# Side-chain changes in a minibinder against cyanobacterial adenylate kinase

Target, adenylate kinase from Cyanobacteriota: MRLVILGGSGSGKSTQAQRLGRHFDIPQISTGEILREAIANYSELGRHAQPYVARGELVPDEMMIELMRLRLKKLDVVGGWILEGYPRTAFQSEELDFLLETLGQQLDWAIYLQVPQAIMVSRSLGRSLPDDQPEIVQRRVEIFYDRTIPILEYYDRRRRLLTINGDQVPEMVEQTILNLLMSAEC

Starting binder, 66 residues: DDWEREILRIMLEYVRERIRDLYEEEEEIRRRDPHSPDSEEEIERIDEILDKLREERRYLFRRLEQ

The predicted pose of the binder on its target:
Amino acid sequence: MRLVILGGSGSGKSTQAQRLGRHFDIPQISTGEILREAIANYSELGRHAQPYVARGELVPDEMMIELMRLRLKKLDVVGGWILEGYPRTAFQSEELDFLLETLGQQLDWAIYLQVPQAIMVSRSLGRSLPDDQPEIVQRRVEIFYDRTIPILEYYDRRRRLLTINGDQVPEMVEQTILNLLMSAEC
Amino acid sequence: DDWEREILRIMLEYVRERIRDLYEEEEEIRRRDPHSPDSEEEIERIDEILDKLREERRYLFRRLEQ
Repeated sequence: MRLVILGGSGSGKSTQAQRLGRHFDIPQISTGEILREAIANYSELGRHAQPYVARGELVPDEMMIELMRLRLKKLDVVGGWILEGYPRTAFQSEELDFLLETLGQQLDWAIYLQVPQAIMVSRSLGRSLPDDQPEIVQRRVEIFYDRTIPILEYYDRRRRLLTINGDQVPEMVEQTILNLLMSAEC
Repeated sequence: DDWEREILRIMLEYVRERIRDLYEEEEEIRRRDPHSPDSEEEIERIDEILDKLREERRYLFRRLEQ
């Protein structure tokens, strides 16, 4: 099972990635983990990524996809994985699909945890640093939403999108996902 | 062959940049006029170009694998 989890801060995506990882006995992979490992273990590629990470900037697409290729070839992910934090654009969704094709693989599902924007703003304000203003948090949520729509369209056109009501207790969200995965088995 | 592989890498990067540019173009068209028949027809033409670029990308990648 090869899954992508999509959702904003406060959507519960990390919780569901962990629950699904336990259910399917597959690793949860995040872009943060990939970058930290690359810096610690790769002399040249990690060295090139480090300035971007140090400044809190996104690494270039081609660097990220090469790091992803190295990660997805490892033995611990032969049985599948759950990816969080990538893709973040429709182009990156296309690049992930091509990467998987070169590995003789295919994405099973992109899972989108949908919560109302007002709930995401509210949950983000509760977790914000003292310096974060409500309008900064609200703008961050708007940017997330605007950038996510093209990703959802990418996967929906390809019949690989599952949209899940994320405004439920974690156990119900997990059960909803599992029910849809079993019924989507063709 | 080192020069042939370098040419193939440059061509592959160009194809990737073209694909990125076309996704940005589709997003702009949808933002400007999301449901008109003209926008849908323009997007279909872009999708046809994307299909050709995907085939070219696959070919170039296989050549680089040897």

The site is a helical surface of the target where F91 and F98 lie among acidic residues such as D61, E94 and E95, with R157 and R158 to one side. The binder meets it with two helices: the first carries R16, R20 and Y23, and the second D47, R54, R57 and F61.

All structures and binding outcomes here are computed predictions, and none has been measured. Each variant is compared with the template, the best design up to that point, which is initially the starting binder.

## The region around target F91 and E94

The first variant changes R to S at position 20 and Y to F at position 23, and predicted affinity falls sharply. In the template, binder R20 forms a salt bridge with target D61 and rests on F91, while Y23 lies against A90, F91, E94 and Y154 and hydrogen bonds to E94. The variant yields no reliable model of the complex. Serine lacks arginine's reach and charge, and phenylalanine lacks the hydroxyl, so either change could be responsible.

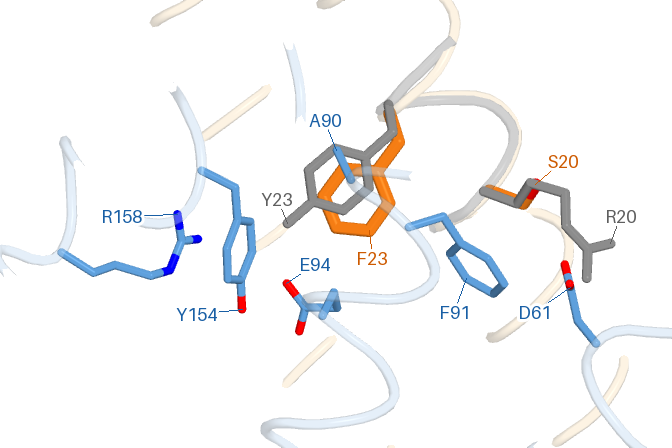
R to S at 20 and Y to F at 23, overlaid on the template's pose near target D61, F91 and E94, with old side chains gray, new ones orange and target residues blue. Each close-up shows one of several predicted models, with close polar atoms joined by dashes; the discussion ignores those that don't recur across predictions.

Changing E to A at position 17 and R to H at position 57 is predicted to be very harmful. Binder E17 has no lasting contact with the target, whereas R57 lies against target E94 and F98 and forms salt bridges with E94 and E95. The variant cannot be placed with confidence, but the shorter, mostly neutral histidine is the likelier cause.

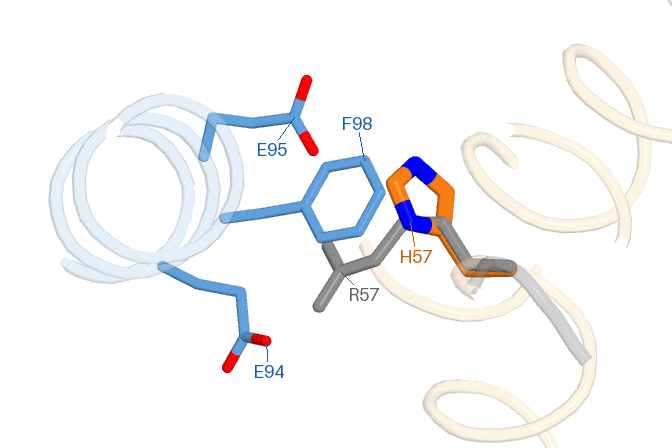
R to H at 57, overlaid on the template's pose beside target E94, E95 and F98.

With Y to E at position 23 and D to E at position 47, computed binding goes down steeply. Again no dependable pose emerges. Binder D47 pairs with target R157 in the template, and glutamate keeps that charge. At position 23, however, it replaces a ring with a negative charge next to target E94, which is probably the greater disturbance.

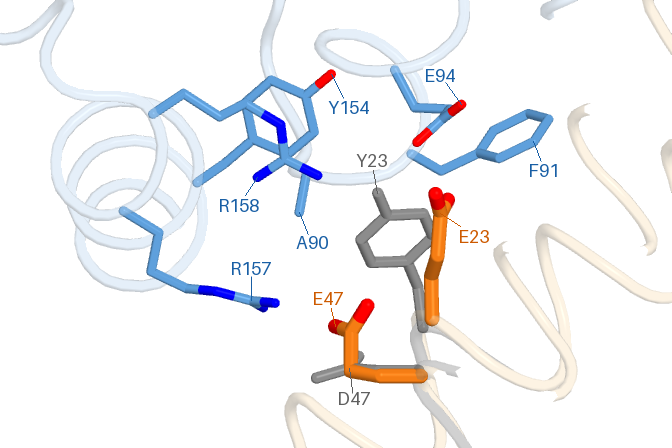
Y to E at 23 and D to E at 47, overlaid on the template's pose near target F91, E94 and R157.

A variant with R to K at both positions 20 and 31 scores above the template. Binder K20 keeps the salt bridge to target D61 and the packing on F91, and neither residue at 31 engages the target steadily. The contacts do not explain the gain. This variant becomes the template.

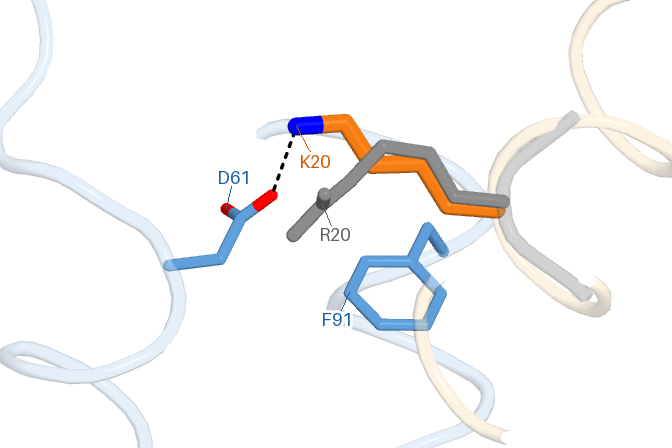
R to K at 20, beside target D61 and F91.

Next come E to D at position 13 and Y to Q at position 23, which are predicted to weaken binding greatly. Binder E13 sits near the like-charged target E62, and aspartate retains that charge. The variant's pose is too uncertain to read. Glutamine can hydrogen bond, but it probably cannot replace the tyrosine ring against target A90, F91 and Y154.

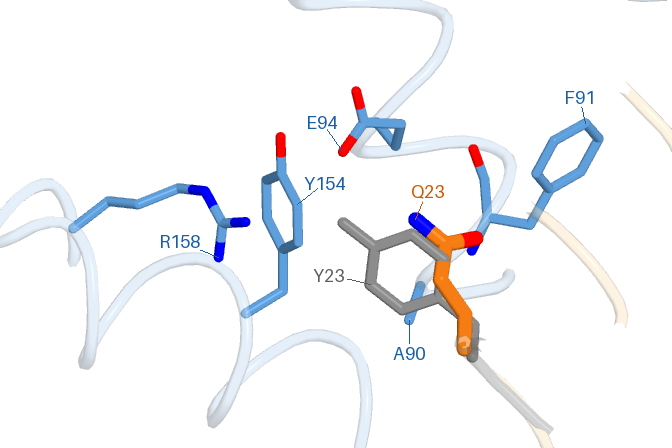
Y to Q at 23, overlaid on the template's pose among target A90, F91, E94 and Y154.

## The patch around target P150

When I changes to M at position 19 and E to W at position 27, predicted affinity rises. Binder I19 touches target F91, and the longer methionine reaches E94 as well. Binder E27 rests only on P150, whereas tryptophan spreads over D146, I149 and P150 and hydrogen bonds to D146, including its backbone. Binder K31 also gains a salt bridge with D146, and R16 now meets F91.

A large ring with a hydrogen-bond donor plausibly suits this partly nonpolar, partly acidic patch better than a carboxylate does, although the two changes are not tested apart. Both are carried into the new template.

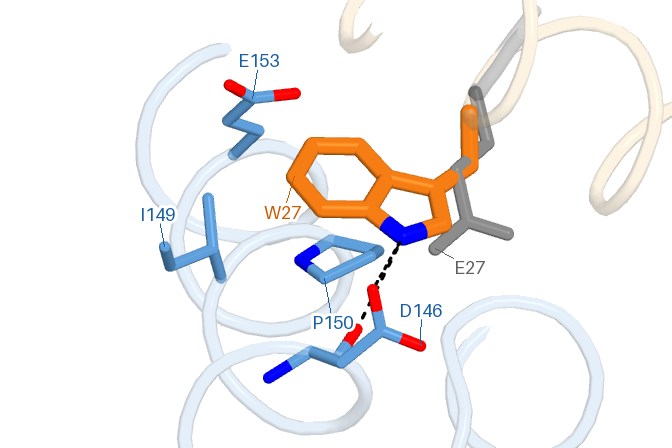
E to W at 27, beside target D146, I149 and P150.

## The stretch from target F91 to F98

Changing Y to F at position 23 and R to Y at position 57 makes computed binding go down. Binder F23 still lies on target A90, F91 and E94 but loses the hydrogen bond and the contact with Y154. Binder Y57 packs against E95 and F98 and hydrogen bonds to E95, but cannot form arginine's salt bridges. Both changes remove polar links to E94, which may explain the decline.

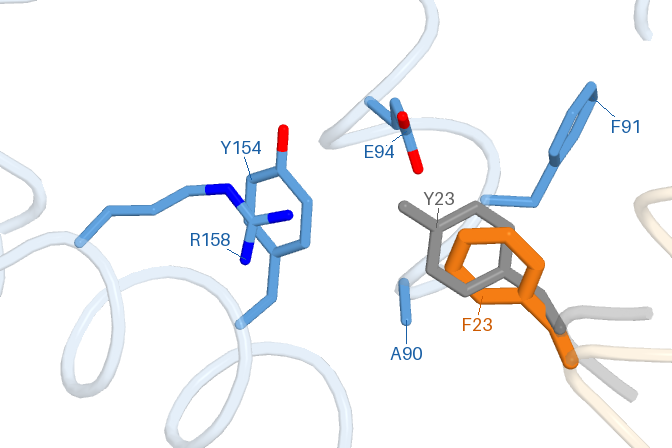
Y to F at 23, among target A90, F91, E94 and Y154.

Y to H at position 23, paired with R to H at position 57, is predicted to be harmful. Binder H23 keeps the hydrogen bond to target E94 but no longer reaches Y154. H57 contacts E95 and F98, with a hydrogen bond in place of the salt bridges. Binder M19, R54 and R58 all gain contact with F98, which apparently does not compensate.

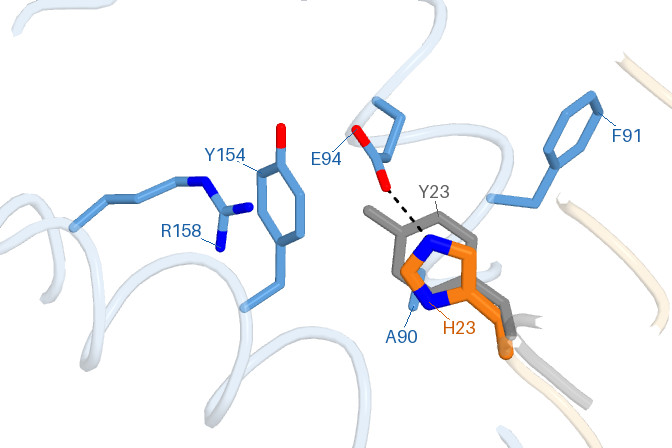
Y to H at 23, with target A90, F91, E94 and Y154.

## The flanks at target R157 and T102

The combination of R to L at position 30 and D to Q at position 47 is predicted to be harmless, though no improvement, and the template stays. Binder R30 pairs with target E153 but lies near the positive R157; leucine gives up both interactions and only grazes E153. Binder Q47 touches R157 without aspartate's salt bridge. These charge pairs may contribute little, or relief of the repulsion may offset their loss.

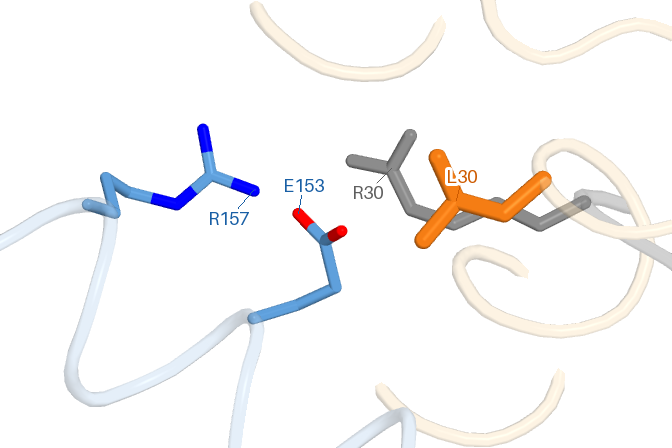
R to L at 30, near target E153 and R157.

A variant with E to P at position 17 and F to Y at position 61 scores below the template. Binder Y61 packs against target F98 and T102 as phenylalanine does, and position 17 still has no steady partner. The contacts offer no explanation, but proline lacks a backbone NH and may disturb the first helix.

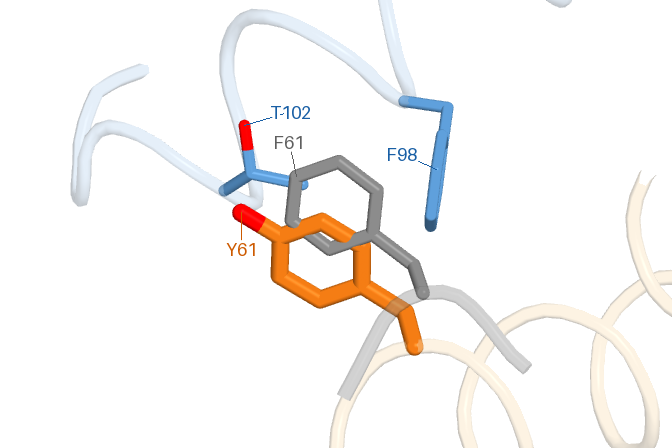
F to Y at 61, beside target F98 and T102.

## The central face and its border at target F98

With Y to H at position 23 and F to K at position 61, predicted affinity falls a long way. Binder H23 holds the hydrogen bond to target E94 but packs only on A90 and F91. K61 keeps contact with F98, loses T102 and brings a positive charge close to target R69. Binder R57 also stops packing against E94. Reduced packing and added repulsion may both contribute.

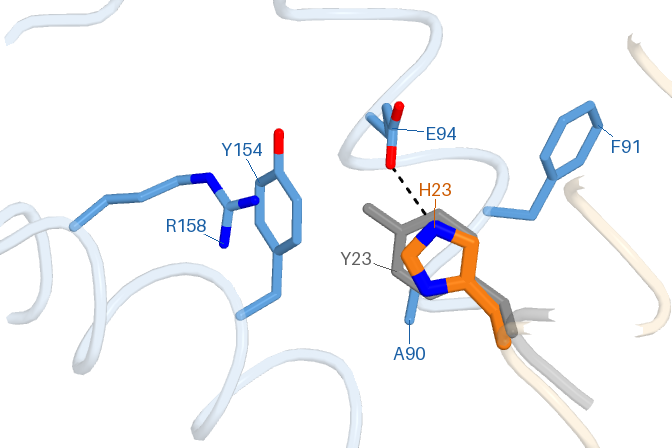
Y to H at 23, near target A90, F91, E94 and Y154.

Y to F at position 23 together with R to Q at position 57 is predicted to weaken binding severely. Binder F23 retains tyrosine's packing here but not its hydrogen bond, and Q57 touches only target F98. Binder W27 and K31 also lose interactions with D146. The earlier variant with F23 and Y57 declines less, suggesting that tyrosine's ring and its bond to E95 replace part of arginine's role.

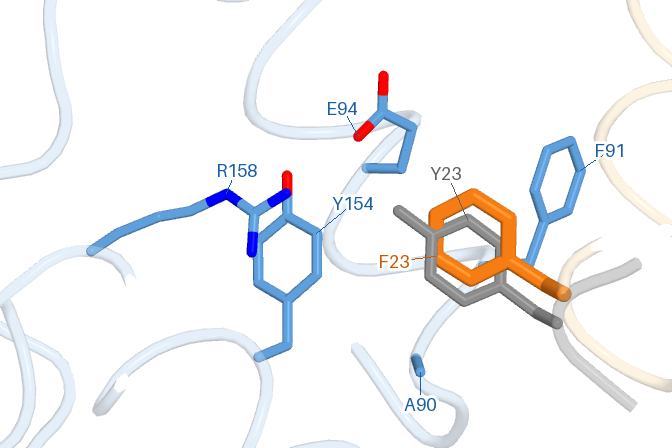
Y to F at 23, beside target A90, F91, E94 and Y154.

Computed binding goes down when Y changes to H at position 23 and F to Q at position 61. Binder H23 keeps the hydrogen bond to target E94 and packs on A90, F91 and Y154, while Q61 reaches F98 but not T102. The decline is smaller than with H23 and K61, consistent with a positive charge being especially unwelcome near target R69.

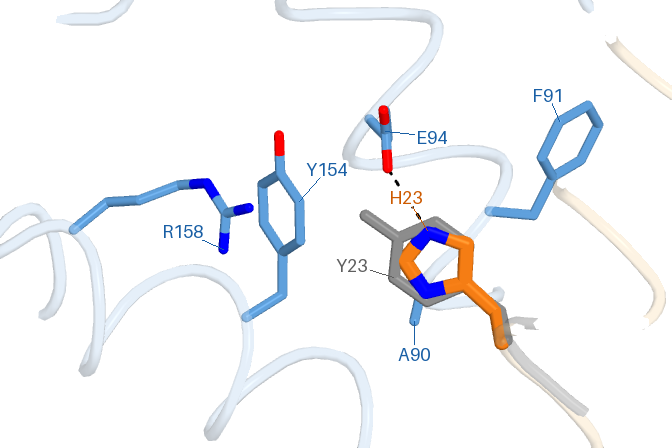
Y to H at 23, among target A90, F91, E94 and Y154.

Changing K back to R at position 20, along with F to Y at position 61, leaves predicted affinity about level, and the template is kept. Binder R20 retains lysine's contacts with target D61 and F91 and adds a salt bridge to E62. Y61 again covers F98 and T102. Tyrosine thus seems tolerated, which points to proline as the cause of the earlier decline with Y61.

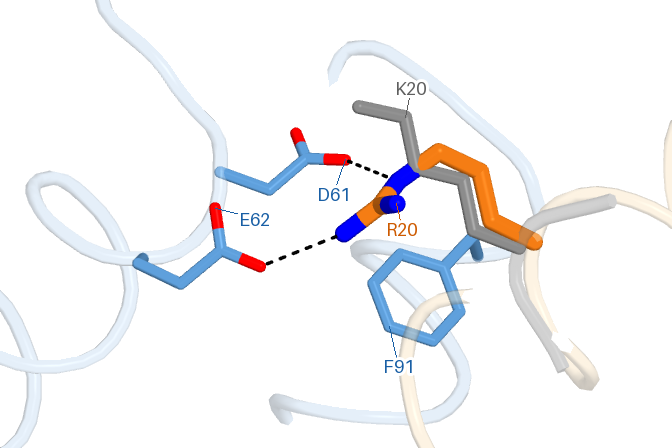
K to R at 20, near target D61, E62 and F91.

## The acidic pair of target E94 and E95

A variant with R to G at position 57 and F to W at position 61 scores far below the template. Binder W61 preserves the packing on target F98 and T102, but G57 only brushes F98, and its salt bridges to E94 and E95 are gone. Binder W27 also loses some of its hold on D146. Glycine, which removes the side chain and tends to destabilize helices, is the more probable cause.

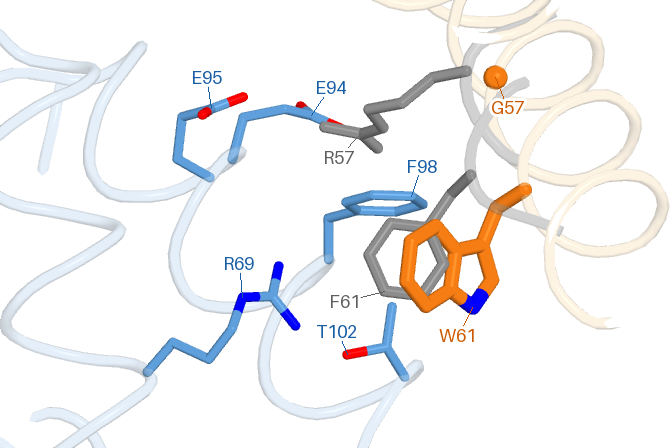
R to G at 57 and F to W at 61, with target E94, E95, F98 and T102.

Changing E to N at position 17 and R to Q at position 57 is predicted to be strongly harmful. Position 17 remains without a steady contact, while binder Q57 keeps target F98 but loses E94 and E95. Further away, binder M19 leaves F91 and W27 loses its hydrogen bonds to D146. Both variants containing Q57 fall heavily, which suggests that a neutral amide serves this acidic pair poorly.

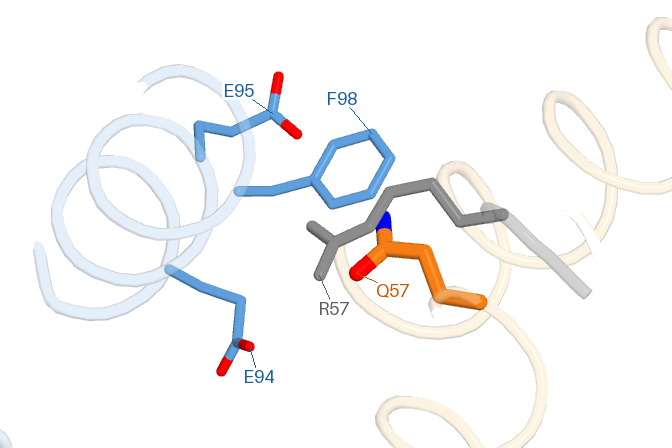
R to Q at 57, beside target E94, E95 and F98.

With R to Y at position 16 and D to S at position 47, predicted affinity falls. Binder Y16 keeps the packing on target F91 and E95 but trades the salt bridge with E95 for a hydrogen bond. S47 loses the link to R157. Since the earlier variant with Q47 gives up that salt bridge at no net cost, position 16 may matter more, though neither change is isolated.

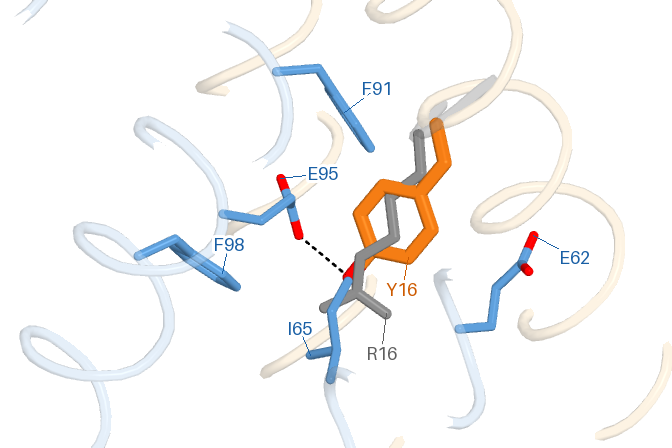
R to Y at 16, near target F91, E95 and F98.

## The resulting interface

The best design is the template carrying I to M at position 19, R to K at positions 20 and 31, and E to W at position 27. Its predicted binding is far stronger than that of the starting binder, and its interface is modelled with confidence.

Final binder: DDWEREILRIMLEYVRERMKDLYEEEWEIRKRDPHSPDSEEEIERIDEILDKLREERRYLFRRLEQ

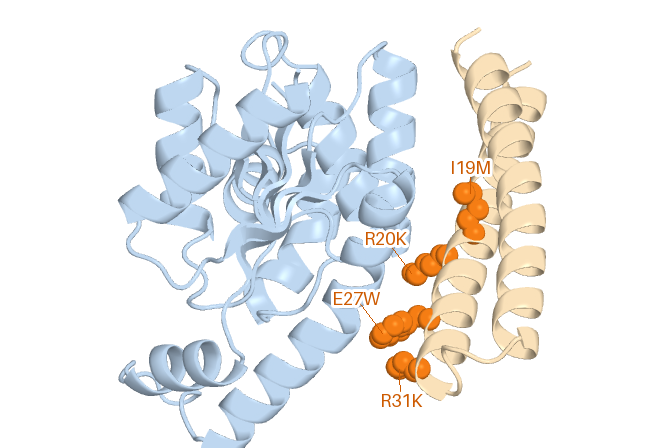
The final complex, with the target pale blue, the binder pale orange and the side chains that differ from the start as orange spheres.

The predictions favor a binder that covers target F91 and F98 and supplies positive charge to the acids around them. Binder Y23 and R57 appear central: every variant replacing either scores lower, though always with a second change present. Position 23 is best served by a ring that also hydrogen bonds to target E94, and position 57 by a long, positive side chain that reaches E94 and E95.

Around this center, the predictions favor arginine at binder position 16 for target E95, lysine or arginine at 20 for D61, and phenylalanine or tyrosine at 61 for F98 and T102. They also favor M19 by target F91 together with W27 over D146, I149 and P150, with K31 pairing with D146. Binder R54 and R58 pair with target E94 and E101 but are never varied, and positions 30 and 47 appear more tolerant. The choices to avoid are an acid or amide at 23, a neutral residue at 57, a positive charge at 61, and proline or glycine within the helices.